The target is an HTH araC/xylS-type domain-containing protein from Gammaproteobacteria.

Target sequence: MSSKLSGVLSEDQVHLEPDLNLLRLAKQVGEPAQYVSQTLSQQLDTNFFDFINRARVEAAKALLTNTVDSVLDIAYATGFNWRSSFYKAFRHYTNQTPSQYRNA

Starting nanobody, numbered sequentially along the chain: QVQLVESGGGLVQAGDSLRLACAASGITESPDDMGWFRQAPGKEREYIARIIRRDGTAYYADSVKGRYTISRDNAKNTAYLQMNSLKPEDTANYYCAAFFILDKSPGGLVKKYWGQGTQVTVSS

The two are predicted to dock like this:
């Protein structure tokens, strides 16, 4: 259950898909959406939004450190479609802007 | 050197259709994702559609859903964008993107390449 959820991040990179939702995630792990949501909350102490956006931000941190790609390009590479949603998520998990993180 | 070359843009009337193509060259394996973005004058580059190599799933921005179809030919490393029922607000420079996953861990590396763009102009 929780290992299947971790596996779709590490093996299938589902967090990089734009417009991913709970139904799509459930389909990828081969489980009912209610069971996936329950597993996220009860076993992983998280929710769908946090589970995916945390992984997206981790991928963005790696790109900020290891490439010279623009911030907007990094947002697109990590499953975000809008500058505003990327900046919001990045500040939420790192307490920094993407530019602050790259220069630290 | 990875290169993406867009083609198929042009001037059309509202209601017309166009088909864009994006050919990738200089690659050793197919991109993990391919997509189309657009940029109208004075606006930020906007996501339009992406298609995933893993299972061929396509994603669309709400502004084009139902009118645009993305597809890919992995043997030719080419993505296509079929654009139907075009509107003046679809006027933009259309860019192809290819995404390569270099490190498959959750904090892994992704390399993105852009094409140079192809202009689509829709007159009313």
């Amino acid at each position: 259950m929780s290992s299947k959820l971790s596996g779709v991040l590490s093996e299938d990179q589902v967090h990089l898909e734009p417009d991913l939702n709970l139904l799509r995630l459930a389909k990828q792990v081969g489980e009912p959406a209610q069971y996936v949501s329950q597993t996220l909350s009860q076993q992983l102490d998280t929710n769908f939004f946090d589970f995916i956006n945390r992984a997206r931000v981790e991928a963005a941190k790696a790109l900020l450190t290891n490439t010279v790609d623009s911030v907007l390009d990094i947002a697109y590479a990590t499953g975000f479609n809008w500058r505003s949603s990327f900046y919001k998520a990045f500040r939420h998990y790192t307490n920094q802007t993407p530019s602050q993180y790259r220069n630290a | 050197q990875v290169q993406l070359v867009e083609s198929g843009g042009g001037l059309v009337q509202a209601g017309d259709s166009l088909r864009l193509a994006c050919a990738a060259s200089g690659i050793t394996e197919s991109p993990d994702d391919m997509g189309w973005f657009r940029q109208a004058p004075g606006k930020e580059r906007e996501y339009i559609a992406r298609i995933i190599r893993r299972d061929g799933t396509a994603y669309y921005a709400d502004s084009v859903k139902g009118r645009y179809t993305i597809s890919r030919d992995n043997a030719k490393n080419t993505a296509y964008l079929q654009m139907n029922s075009l509107k003046p607000e679809d006027t933009a420079n259309y860019y192809c993107a290819a995404f390569f996953i270099l490190d498959k861990s959750p904090g892994g590396l992704v390399k993105k390449y852009w094409g140079q763009g192809t202009q689509v102009t829709v007159s009313s």

All structures and binding effects described here come from computation, not experiment.

## Step 1

The binder receives R50E in CDR2 and F99L, P106F and L109F in CDR3. Originally, R50 contacts target P18 and the Y76 backbone, F99 target Y76 and A77, P106 target S10 and H15, and L109 target A62, L63 and N66. Predicted binding is reduced, and the starting design stays. The variant cannot be placed reliably, leaving the cause unclear.

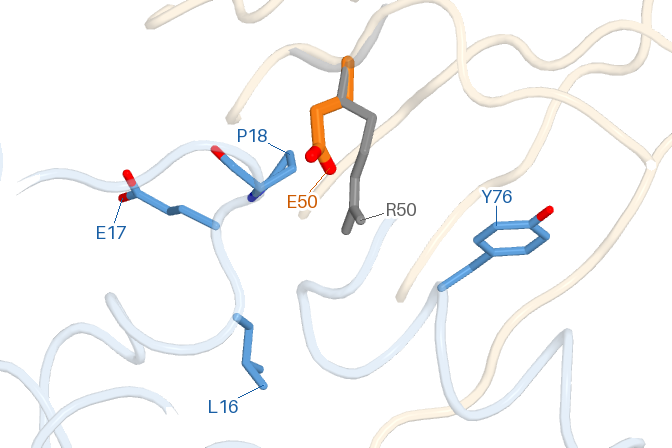
R50E overlaid on the earlier pose near target P18 and Y76, with the old side chain gray, the new orange and target residues blue. Throughout, dashed lines are the polar contacts of just the one model drawn; only those that persist from model to model count as bonds in the text.

## Step 2

K112I replaces a CDR3 lysine that forms a salt bridge with target D73. The variant is a much better predicted binder and becomes the best design so far. I112 packs against target Y76 and A77, while binder R50 gains a hydrogen bond to the target's L16 backbone. An uncharged side chain probably suits this partly nonpolar helix face better than lysine.

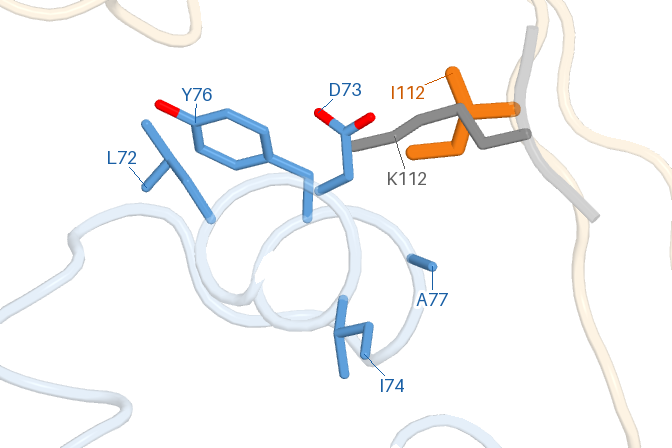
K112I beside target D73, Y76 and A77.

## Step 3

R54M, F99Y, G107D and L109P come together. In CDR2, R54 pairs with target E17 and contacts D12 and Q28. In CDR3, F99 rests on target A77, G107 grazes A59, and L109 meets A62 and L63. Predicted binding is greatly reduced, and the edits are dropped. No dependable pose emerges, though losing the salt bridge may contribute.

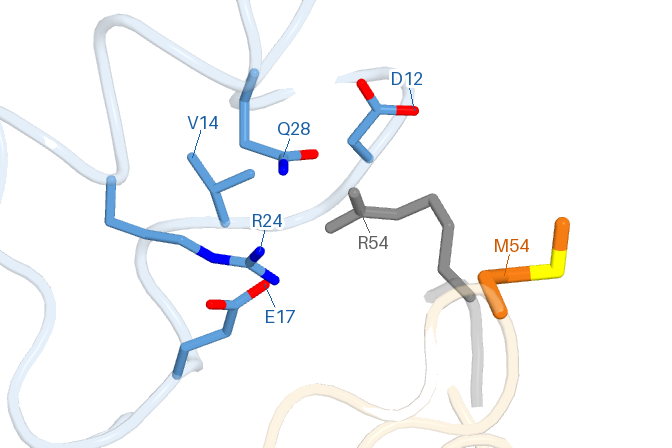
R54M overlaid on the earlier pose near target D12, E17 and Q28.

## Step 4

The edits are R54F, Y59R, K104L and S105F. R54 pairs with target E17, and its CDR2 neighbor Y59 covers target E17 to D19 and hydrogen-bonds to E17 and R24. CDR3's K104 and S105 only brush target S10 and Q13. This much poorer predicted binder is discarded. Its placement is uncertain, but R59 might be repelled by target R24.

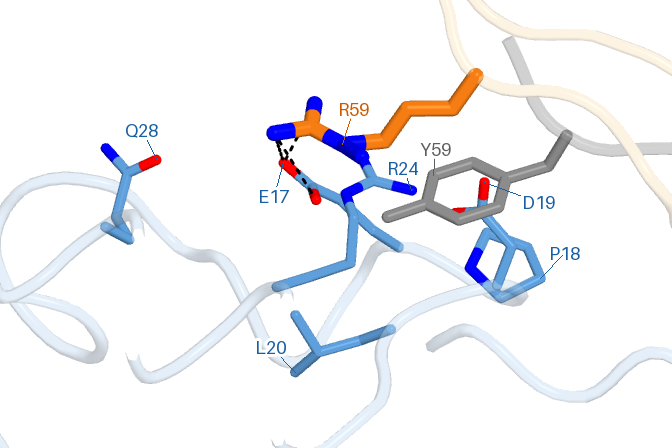
Y59R near target E17, P18, D19 and R24.

## Step 5

G107P changes a CDR3 glycine lying loosely beside target E58, A59 and A62. Predicted binding is essentially unchanged, so glycine stays. Proline packs against those residues and its backbone hydrogen-bonds to target H15, while binder R54 loses its packing on target D12. Added contact need not bring a predicted gain.

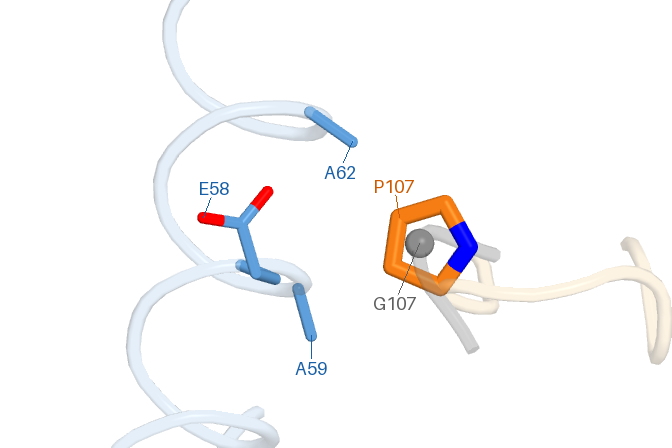
G107P beside target E58, A59 and A62.

## Step 6

This step combines I52A, T57V, F99E and V110A. In CDR2, I52 lies against target E17 and T57 hydrogen-bonds to target R24, while CDR3's F99 and V110 share target A77. Predicted binding is sharply reduced, and nothing is kept. No credible pose results; shrinking or charging the side chains over A77 plausibly costs hydrophobic packing.

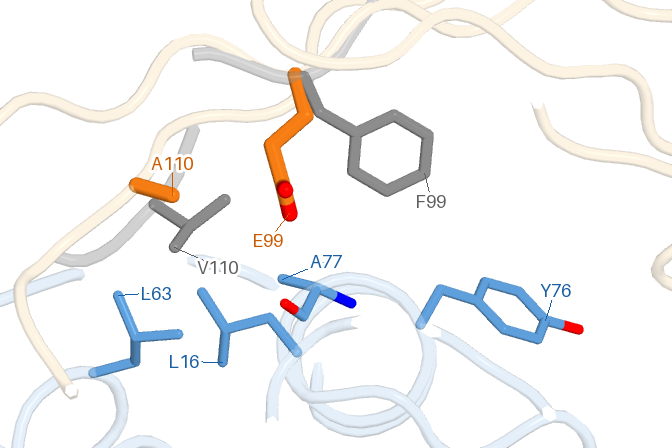
F99E and V110A overlaid on the earlier pose near target Y76 and A77.

## Step 7

D33Q, G56N, Y59L and I101K span the CDRs. D33 and G56 have no steady partner, Y59 hydrogen-bonds to target E17 and R24, and I101 rests on target Q13 and L16. Predicted binding is improved, making this the best design so far.

Q33 and K101 hydrogen-bond to the target backbone at L16 and D12, respectively. L59 retains packing on target P18 and D19, and N56 stays free. Binder R50 trades its bond to target L16 for bonds to the F80 backbone and N81. Removing an acid and adding a base may suit the acidic target loop, though no edit is isolated.

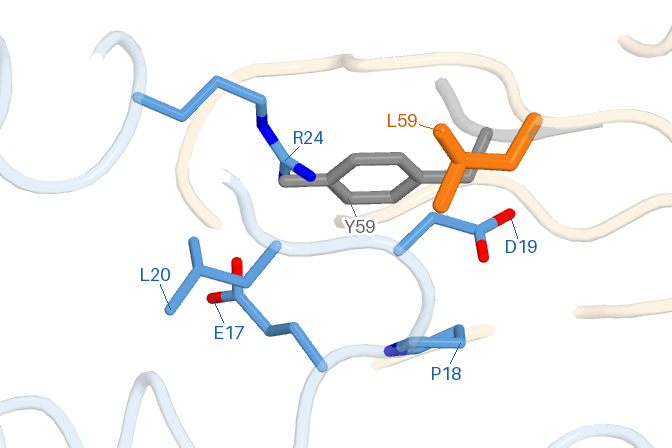
Y59L beside target E17, P18, D19 and R24.

## Step 8

Next come I52K, T57A, D103R and L109H. The old residues touch target E17, R24, Q13 and L63, respectively. The result is a far poorer predicted binder and is set aside. K52 forms salt bridges with target E17 and D19 but sits near positive R24. A57 and R103 make little contact, H109 reaches target Q13, and binder Q33 loses its hydrogen bond. Repulsion and lost contacts may outweigh the new charge pairs.

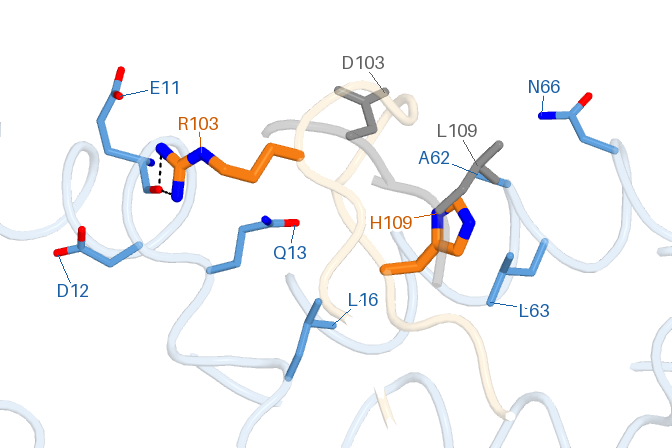
L109H and D103R near target Q13 and L63.

## Step 9

L59Y accompanies S105Y, L109V and K111R. L59 lies on target P18 and D19, the S105 backbone bonds to target Q13, L109 touches L63, and K111 skims D69. Predicted binding is reduced, so none is retained. Y59 recovers its hydrogen bonds, Y105 exchanges target Q13 for N66, V109 adds target A59, and R111 remains peripheral. Binder R54 loses packing on target V14 and Q28, but the contacts offer no clear explanation.

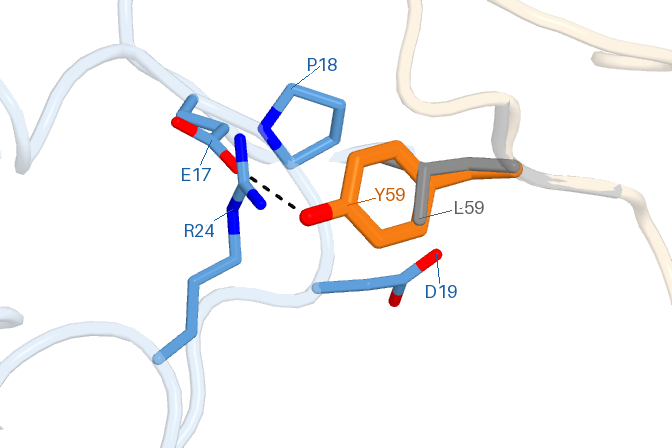
L59Y beside target E17, P18, D19 and R24.

## Step 10

I52P, T57K, L59Y and F99L alter residues resting, in order, on target E17, R24, P18 with D19, and Y76 with A77. The variant is a much poorer predicted binder and is rejected. Its pose is unresolved; proline could distort CDR2, and K57 could repel target R24.

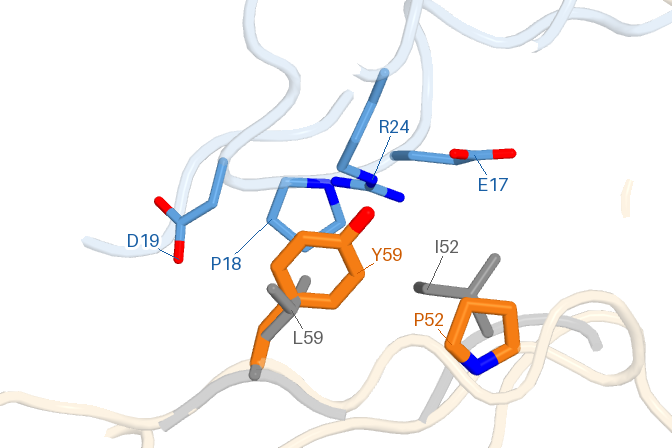
L59Y and I52P overlaid on the earlier pose near target E17, P18 and D19.

## Step 11

The edits are Q33S, L59Y, K101G and K104R. Q33 and K101 bond to the target backbone at L16 and D12, L59 covers P18 and D19, and K104 grazes Q13. Predicted binding is strongly reduced, and the set is dropped. Y59 bonds to target E17 and R24, and R104 to Q13. However, S33 and G101 lose their backbone bonds, and binder R50 lets go of target F80 and N81. The shorter residues probably cannot span the gap.

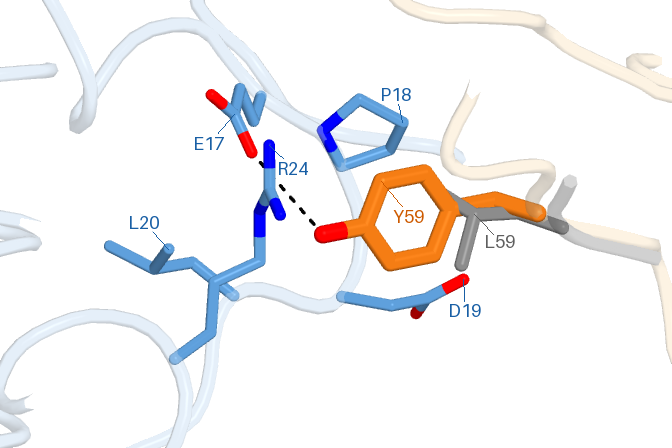
L59Y near target E17, D19, L20 and R24.

## Step 12

R50K joins F99Y, G108R and I112V. R50 hydrogen-bonds to target Y76, F80 and N81, F99 and I112 share target A77, and G108 lies near Q13 and A59. This far poorer predicted binder is not kept. No trustworthy pose is found; lysine may preserve the charge without reproducing arginine's hydrogen bonds.

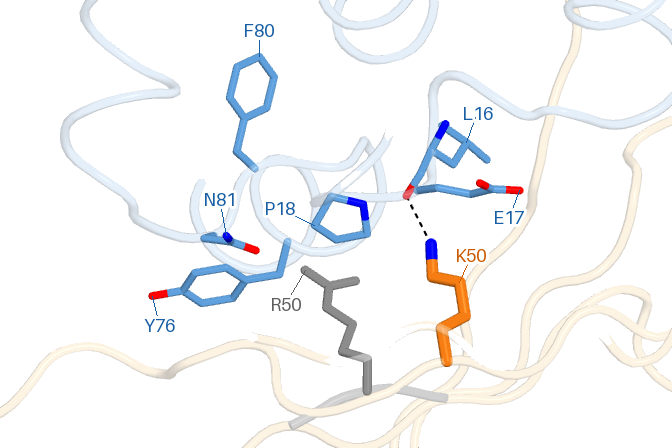
R50K near target Y76, F80 and N81.

## Step 13

D55R in CDR2 comes with P106S, L109P and I112A. D55 pairs with target R24 but lies near negative E17. P106 touches target L9 and S10, L109 touches L63, and I112 touches D73 and A77. The variant is a better predicted binder and becomes the best design so far.

R55 forms salt bridges with target E17 and D19, although R24 remains close. P109 packs on target A59 and L63 and makes a backbone hydrogen bond to Q13. S106 and A112 have little or no contact, while binder framework R45 now pairs with target D73. Charge matching and a stiffer CDR3 may both help.

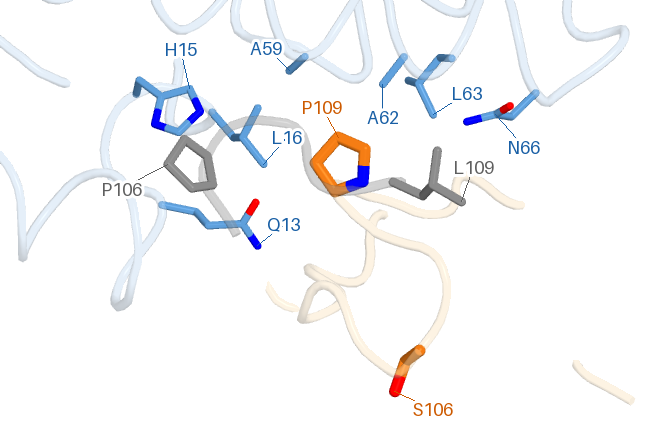
L109P and P106S near target Q13, A59 and L63.

## Step 14

P109L alone restores leucine where proline contacts target Q13, A59 and L63. Predicted binding is greatly reduced, so proline stays. L109 packs only against target A62, and binder R54 loses target Q28. In this background, proline's ring likely holds CDR3 in a shape that reaches both the Q13 loop and the helix.

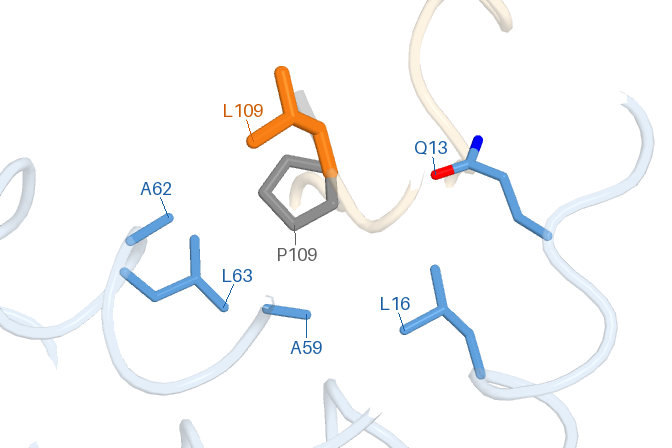
P109L near target Q13, A59, A62 and L63.

## Step 15

R54Y, T57P, F99N and V110L are combined. R54 binds target D12 and E17, T57 hydrogen-bonds to D19, F99 covers Y76 and A77, and V110 meets L16 and A77. The variant is a much poorer predicted binder and is discarded. With no reliable pose, lost charge pairing and lost aromatic packing remain possible causes.

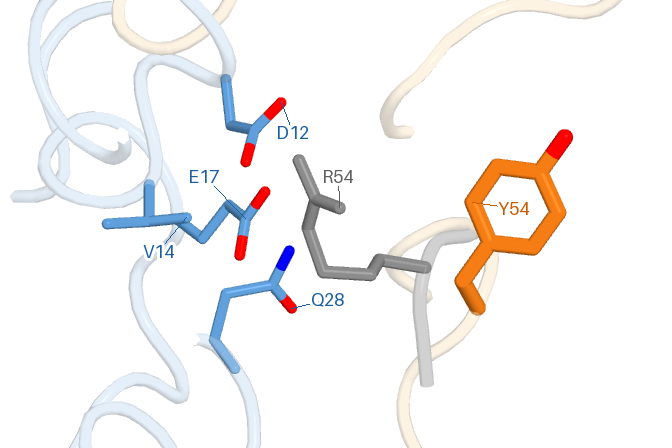
R54Y overlaid on the earlier pose near target D12, E17 and Q28.

## Step 16

R50Y replaces the arginine that packs on target P18 and Y76 and hydrogen-bonds to N81 and the Y76 and F80 backbones. Predicted binding is sharply reduced, and arginine stays. The variant has no convincing pose. This lone edit suggests that the site needs arginine's spread of hydrogen-bond donors, which tyrosine, glutamate and lysine cannot match.

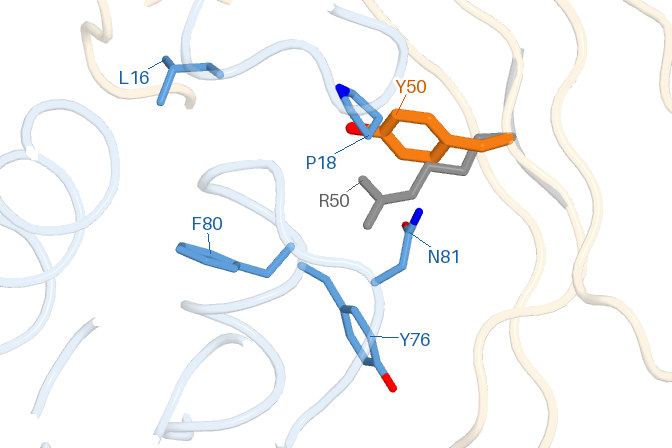
R50Y overlaid on the earlier pose near target P18, Y76, F80 and N81.

## Final design and target preferences

The best design overall comes from step 13 and carries D33Q, D55R, G56N, Y59L, I101K, P106S, L109P and K112A. It is a far better predicted binder than the start, with a confidently modelled interface.

Final sequence: QVQLVESGGGLVQAGDSLRLACAASGITESPDQMGWFRQAPGKEREYIARIIRRRNTALYADSVKGRYTISRDNAKNTAYLQMNSLKPEDTANYYCAAFFKLDKSSGGPVKAYWGQGTQVTVSS

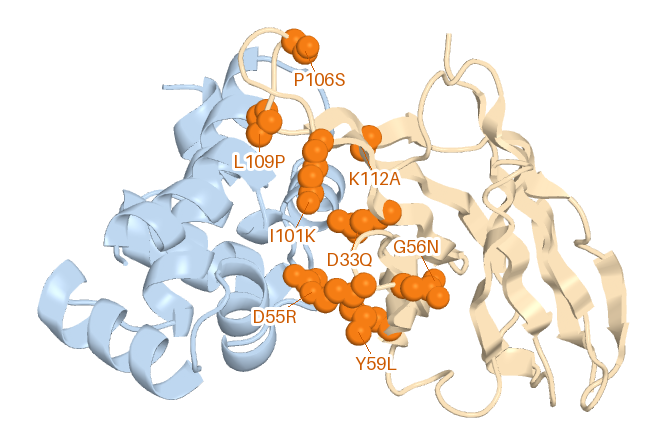
The final complex, with the target pale blue, the binder pale orange and side chains differing from the start as orange spheres.

The predictions favor arginine at binder position 50, bridging target P18 and the Y76 to N81 stretch, and proline at 109, against target A59 and L63. They also favor an uncharged residue over lysine at 112. Single edits support these preferences.

Evidence elsewhere comes from combined edits or contacts alone. The target's acidic E17 and D19 appear to suit basic binder residues R54, R55 and K101, with Q33 bonding to the nearby backbone and L59 covering P18. Target Y76 and A77 suit nonpolar packing from binder F99, V110 and framework F37, Y47 and W114, flanked by salt bridges from binder E44 and R45 to target R83 and D73.

The predictions argue against replacing R50 or P109 and, less directly, R54 or F99. Extra contacts alone are a poor guide, since neither the salt bridges of K52 nor the restored hydrogen bonds of Y59 accompany improved predicted binding.